Designing a minibinder against an ECF sigma factor

The target was the RNA polymerase sigma-24 subunit, ECF subfamily, from Odoribacteraceae.

Target sequence: MSIQSDTYLLKSGDTAAFERVFQYYSRSMFYVAMGLVEDRQIAEDAVQESFINLWAHREQINPDYDLQYYLNQSVRNYIYKYFRHCRVREKHAEALIREYKFWADYKSEDLAEKVENVRELLLSLPENCRKIFVMAVIEGTGYAETASKLNVSVNTVKSQVKIAYRKLKGMWGISENELLLFLIFIYLKKF

Starting binder: FKYRKFMTKFIKILKLIQEWSKSGQSEELDDEIIEAIFELVEEPDNKKILEKMLKVIVKDIKPAQ

Co-folded model of the target and the binder:
Amino acid sequence: MSIQSDTYLLKSGDTAAFERVFQYYSRSMFYVAMGLVEDRQIAEDAVQESFINLWAHREQINPDYDLQYYLNQSVRNYIYKYFRHCRVREKHAEALIREYKFWADYKSEDLAEKVENVRELLLSLPENCRKIFVMAVIEGTGYAETASKLNVSVNTVKSQVKIAYRKLKGMWGISENELLLFLIFIYLKKF
Amino acid sequence: FKYRKFMTKFIKILKLIQEWSKSGQSEELDDEIIEAIFELVEEPDNKKILEKMLKVIVKDIKPAQ
Repeated sequence: MSIQSDTYLLKSGDTAAFERVFQYYSRSMFYVAMGLVEDRQIAEDAVQESFINLWAHREQINPDYDLQYYLNQSVRNYIYKYFRHCRVREKHAEALIREYKFWADYKSEDLAEKVENVRELLLSLPENCRKIFVMAVIEGTGYAETASKLNVSVNTVKSQVKIAYRKLKGMWGISENELLLFLIFIYLKKF
Repeated sequence: FKYRKFMTKFIKILKLIQEWSKSGQSEELDDEIIEAIFELVEEPDNKKILEKMLKVIVKDIKPAQ
């Protein structure tokens, strides 16, 4: 399968094509990033975000365009944005901002409402189940430390988290709500 | 390379969502998707990138209106 035909498949949402595109381009993109920034962590982040964006906006891909060029520009844009956050001089940032696509306003008003609904659902869990789920998942303590603090085994923590999940899934119906619950909790455990 | 490990887990979740959609949203695949998300979240990594991955996953799960 050629890389050009994978671009057509990627646009249509083919995850196997997305994986092949990632495998084909990711190393060269990493070295493009390392040419712009010496921090390996930032270079890796640039590659990760570039591919996440590629997938998220896959329907807008023009399959006749050079995907390599698009991905290289995506990496460069990430790194220019990183330099802006590091208070790189305003004059250089102005030029970069004009070429910089407006990253839409991920204002999380939608998320705030979902957080309130989630709190009510947590109160419907059995107390032990809720305590383990809140500490291990929401507070981000991790399974091993949660087990230690609550004087239970790590396997008990894992099983109680799965039980909490099953109960919340049953209350919200089909998997969409359960996954939204998980993603909201995971998203908020850092706040 | 750390980005490869993290992206492989992300792609696994995307594949599971696609299979789940084709199967009429089977309950077996619900559990597999949730466990795969647990594995992704346990990796120490950039929180902004993880947040972006999770938002993409949510968008792929929700049916189009």

Nothing here was measured: every structure and every effect on binding is a computed prediction.

The first variant made the change K2→H in the binder's first helix, where the lysine only grazed the target's E44 and Q48. For this change, predicted binding was steady, and the starting design remained the incumbent, the best so far. The binder shifted and gained a backbone hydrogen bond between H2 and target E44, with no evident benefit.

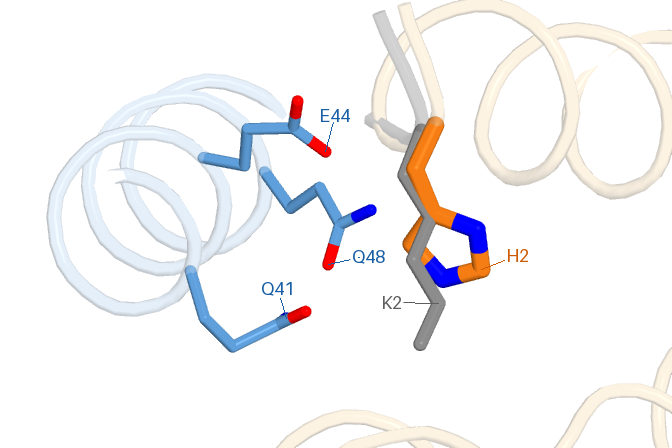
K2→H near target Q41, E44 and Q48 (blue), with the old side chain gray, the new one orange and the old binder laid onto the new pose. Dashes in these pictures mark polar contacts in a single prediction; only those that persist from model to model count as bonds in the text.

Next came N46→K and K52→H. Binder loop residue N46 had hydrogen-bonded to target D45, while K52, in the third helix, made a salt bridge with target E49, a hydrogen bond to N53 and contact with I52. The takeaway was that predicted binding deteriorated. The variant could not be placed reliably on the target. Losing those polar partnerships was a plausible cause, though neither change could be blamed alone.

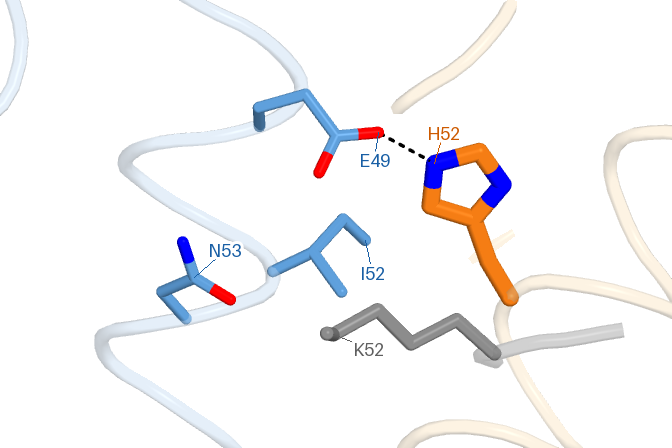
K52→H beside target E49, I52 and N53.

E27→Q removed a charge from a second-helix position with no lasting target contact. Following this change, the binder was predicted to bind about as strongly as the incumbent, which stayed. Q27 brushed target R166 and binder F6 settled against target Q48, apparently adding little.

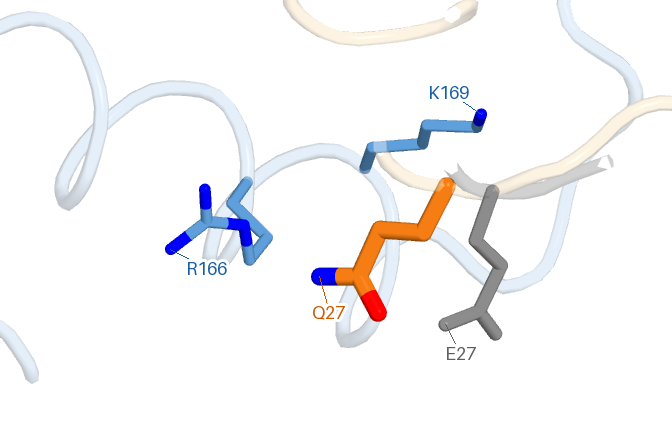
E27→Q near target R166 and K169.

I11→V in the first helix was paired with I34→M in the second. I11 had rested on target F18, E19 and F22, and I34 on target Y165. The prediction classed the pair as affinity-neutral, and it was not kept. The shorter V11 no longer reached F22, while M34 retained Y165. Both side chains stayed hydrophobic, and gains and losses elsewhere may have balanced out.

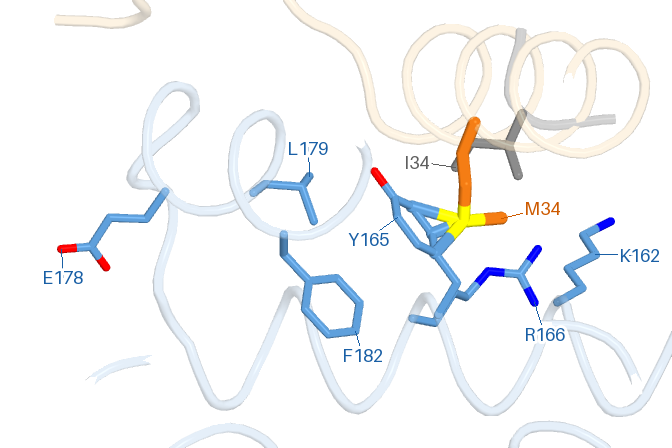
I34→M among target residues including K162, Y165 and F182.

Another variant combined W20→Y, at a first-helix position without a consistent target partner, and K52→T, at the lysine that engaged target E49, I52 and N53. For this pair, predicted binding was far lower, with no dependable placement. Threonine is too short and uncharged to reproduce the salt bridge, though replacing the tryptophan might also have disturbed the binder's fold.

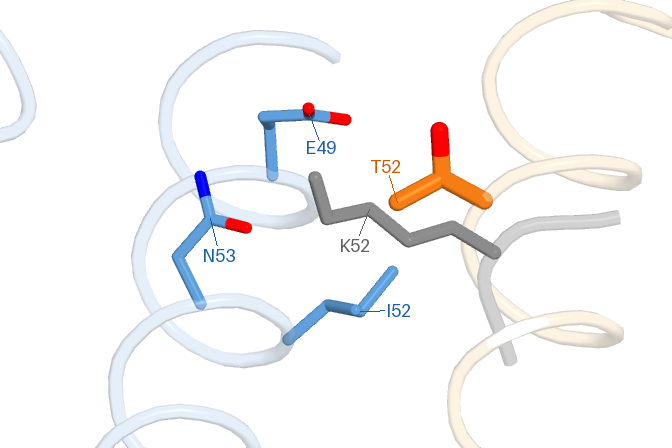
K52→T beside target E49, I52 and N53.

I37→R replaced a second-helix isoleucine that had no regular contact with the target. Here the takeaway was a sharp deterioration in predicted binding. No trustworthy arrangement emerged to explain it, but a long, charged arginine may have disrupted hydrophobic packing within the binder or near the target.

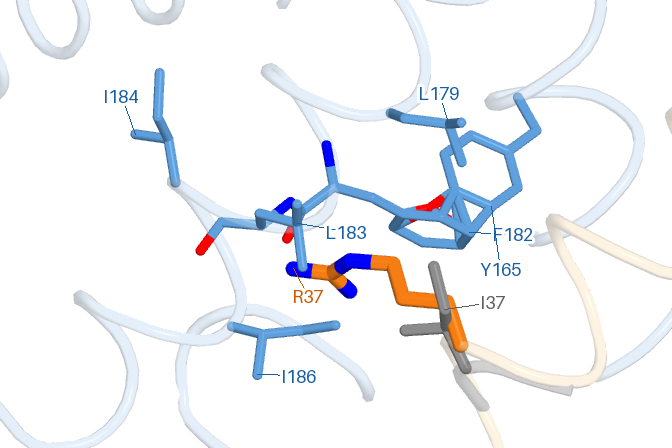
I37→R laid onto the earlier design's pose, near target Y165, L179, F182 and L183.

N46→S shortened the loop residue bonded to target D45, and V58→W enlarged a third-helix residue with no settled target contact. Following these changes, the binder was expected to bind more weakly, and its position became uncertain. Serine might have fallen short of D45, or tryptophan might have been too bulky; the pairing left this open.

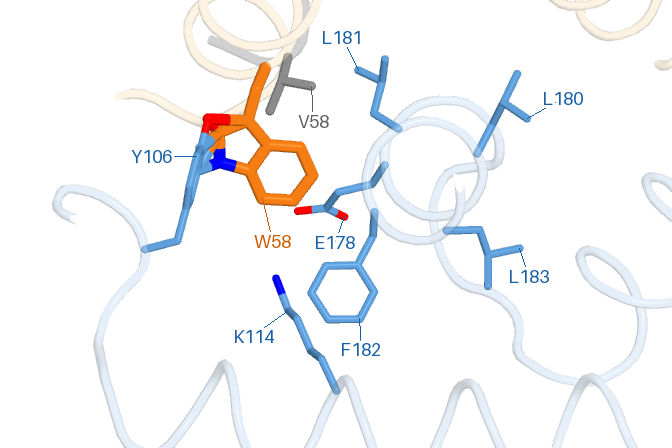
V58→W among target residues including L180, L181 and L183.

F38→D changed a second-helix ring that lay against target V137, V161 and Y165. The computed classification was strongly affinity-reducing. There was no reliable bound structure, but a small, charged aspartate was probably a poor substitute on that hydrophobic patch, since burying a charge means stripping away its water.

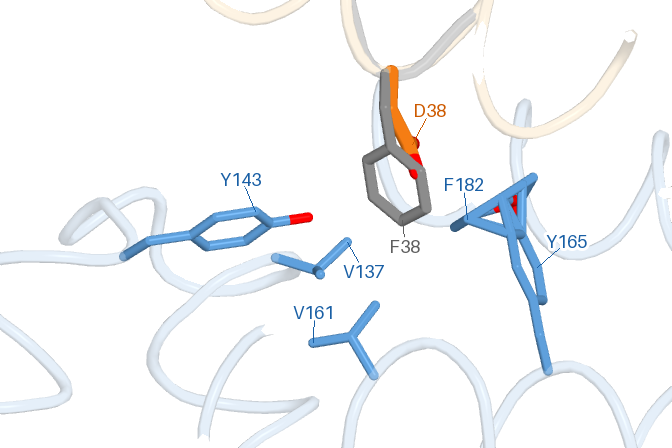
F38→D laid onto the earlier design's pose, near target V137, V161 and Y165.

I61→D altered the end of the third helix, where the isoleucine had no persistent target contact. For this change, modelled binding was much lower, and the binder found no clear placement. Lost contacts did not explain it. Aspartate may have destabilized the helix or sat unfavorably near the target's acidic E176.

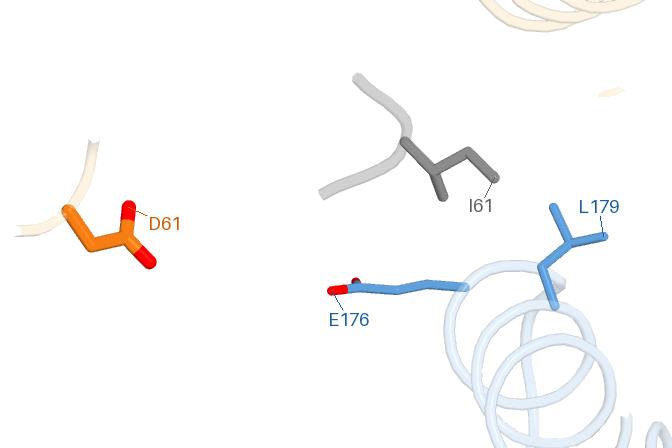
I61→D laid onto the earlier design's pose, near target E176 and L179.

At the binder's N-terminus, F1→M replaced a ring resting on target F30 and R40. The takeaway was that predicted binding held steady, so the incumbent stayed. M1 only skimmed target R40 and E44, and binder F10 lost contact with target F18, suggesting that the terminal ring's packing was dispensable.

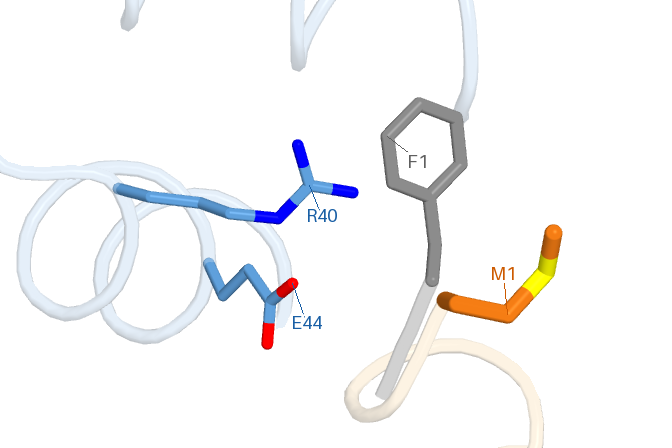
F1→M near target R40 and E44, with the old binder laid onto the new pose.

K15→G removed the first-helix side chain that formed a salt bridge with target E19. Afterward, the binder was predicted to bind about as strongly as before, and the change was set aside. G15 made only glancing contact with target T15. The bridge probably contributed little, as is common when water competes for the charges.

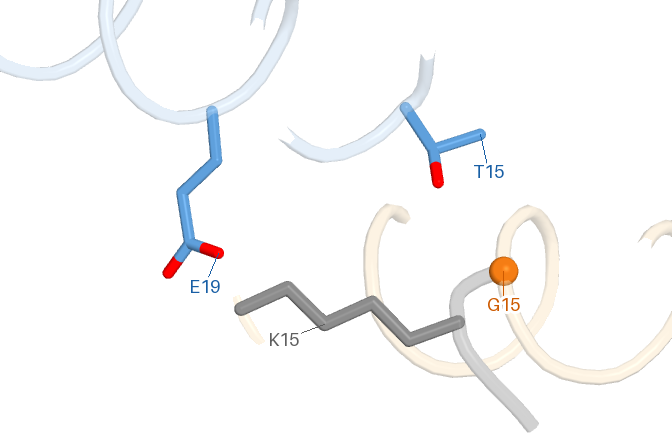
K15→G beside target T15 and E19.

F10→Y added a hydroxyl to a first-helix ring that leaned on target F18. This variant was classed as affinity-reducing in the prediction, and its placement was unresolved. The hydroxyl may have entered a snug, nonpolar space with no hydrogen-bond partner.

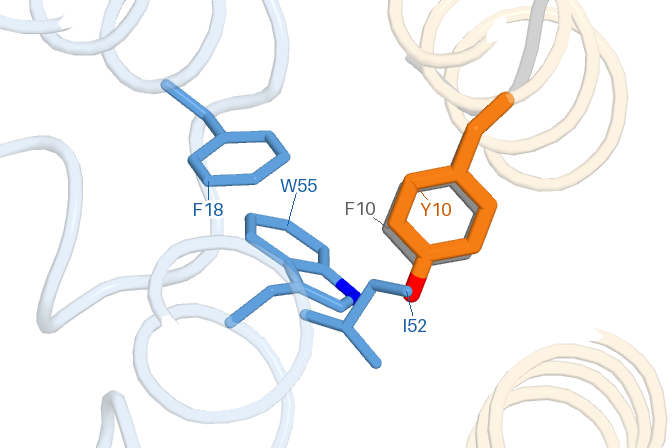
F10→Y beside target F18, I52 and W55.

E42→F came with K47→P. Binder E42, in the loop after the second helix, had grazed target Y143, while K47, at the start of the third, had no stable contact. For this pair, predicted binding was higher, and the variant became the incumbent. The binder shifted and lost the backbone hydrogen bond from its Y3 to target E44. Neither new residue held a consistent target contact, so contacts did not explain the gain. Proline can suit a helix's first turn and phenylalanine may have favored a different fit, but their contributions could not be separated.

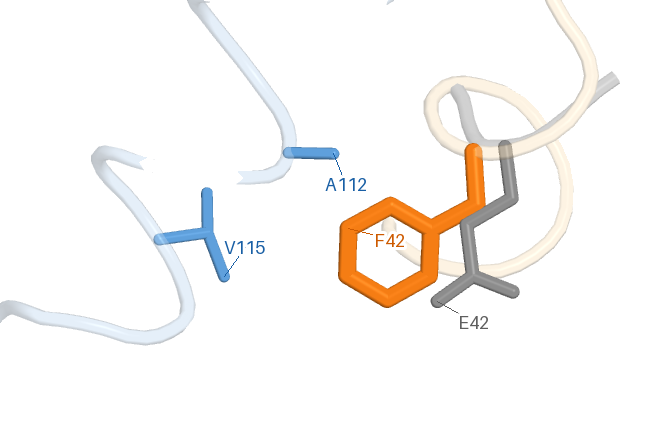
E42→F near target A112 and V115, with the old binder laid onto the new pose.

On that incumbent, Q18→S shortened a first-helix residue that hydrogen-bonded to target T15 and the backbone of G13. The takeaway was little difference in predicted binding, and glutamine was retained. S18 scarcely reached T15, but the binder moved, bringing its F38, P47 and E51 against target L111, L96 and E176, respectively. These contacts may have offset the lost bonds.

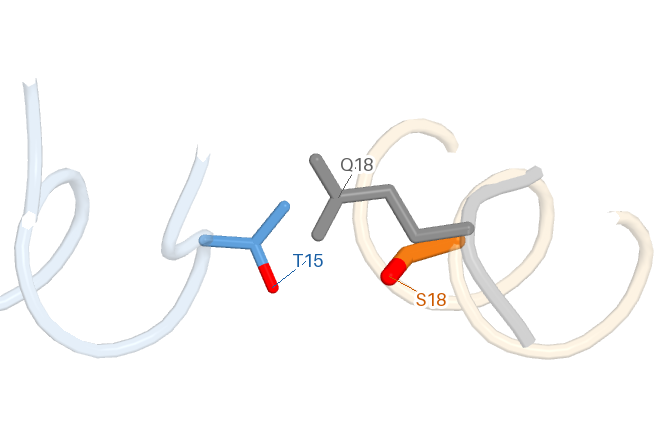
Q18→S near target T15, with the old binder laid onto the new pose.

V58→L lengthened a third-helix residue that, in the incumbent, rested on target L180. Following this change, the binder was predicted to bind more strongly, and it became the incumbent. L58 reached target L183 and I184 as the pose shifted. Binder Y3 regained its bond to target E44, Q25 hydrogen-bonded to target K190, and D31 formed a salt bridge with target K189. Leucine seemed to offer useful reach into this hydrophobic stretch. The bulkier tryptophan had fared worse, though in an earlier design and alongside another change.

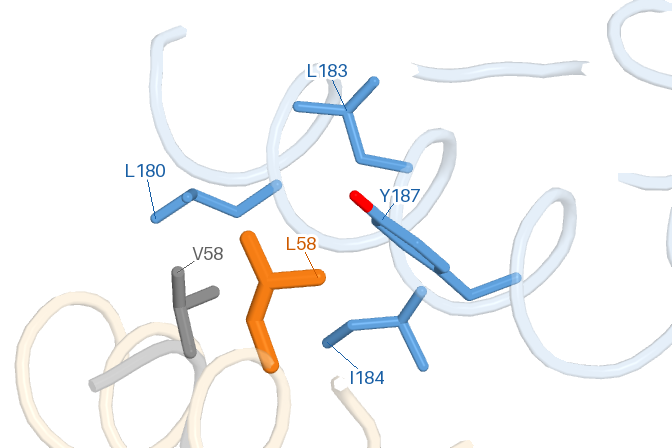
V58→L beside target L180, L183, I184 and Y187.

F6→V trimmed a first-helix residue that only brushed target Q48. The prediction classed it as affinity-enhancing, and it was carried forward. V6 still made only faint contact with Q48, so local contacts did not explain the gain. Elsewhere, binder V41 and L54 met target L181, binder P44 left target Y100, and the binder's D45 no longer sat close to the target's like-charged D45. Removing the ring may have let the helices settle more favorably.

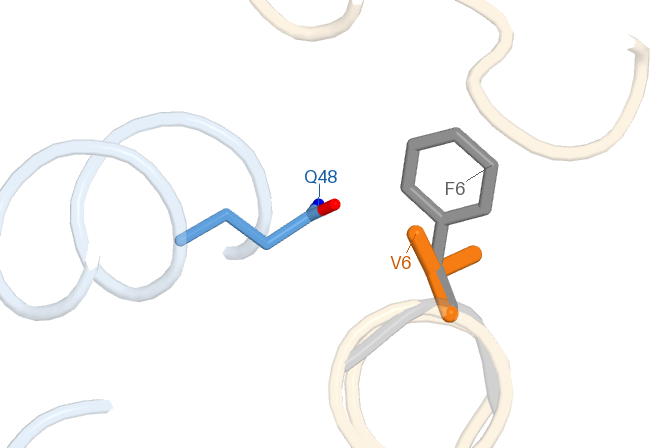
F6→V beside target Q48.

That variant was the best overall. It carried F6→V, E42→F, K47→P and V58→L, with predicted binding far better than the start and a confidently modelled interface.

Final binder: FKYRKVMTKFIKILKLIQEWSKSGQSEELDDEIIEAIFELVFEPDNPKILEKMLKVILKDIKPAQ

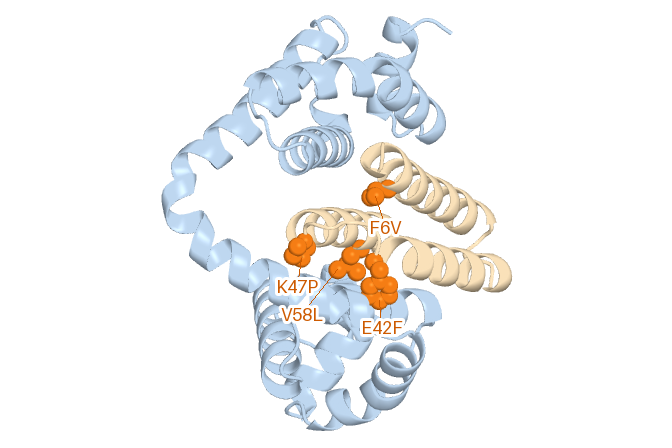
The final complex, with the target pale blue, the binder pale orange and side chains that differ from the start as orange spheres.

The predictions favored a binder that covered two hydrophobic regions of the target. On one, the binder's aromatic Y3 and nonpolar M7, I11 and L14 lay across target F18, F22, F30 and W55. On the other, binder W20, I34, I37, F38, V41, L54, L58 and I61 covered the target's stretch from L180 to L188, with leucine preferred to valine at position 58. Binder F42 ended up against target W103 and Y106, and P47 against target E99 and Y100. Polar partners completed the fit: an amide at binder 46 for target D45, lysine at 52 for target E49, and acids at 31 and 60 for target K189 and R58. Many of these contacts were never tested individually.

The predictions argued most clearly against arginine at binder 37, aspartate at 38 or 61, and an added hydroxyl at 10. They also favored keeping N46 and K52, although that evidence came only from paired changes. Binder positions 1, 2, 15, 18 and 27 tolerated the substitutions tried, and position 6 did better with a small hydrophobic side chain than with a ring.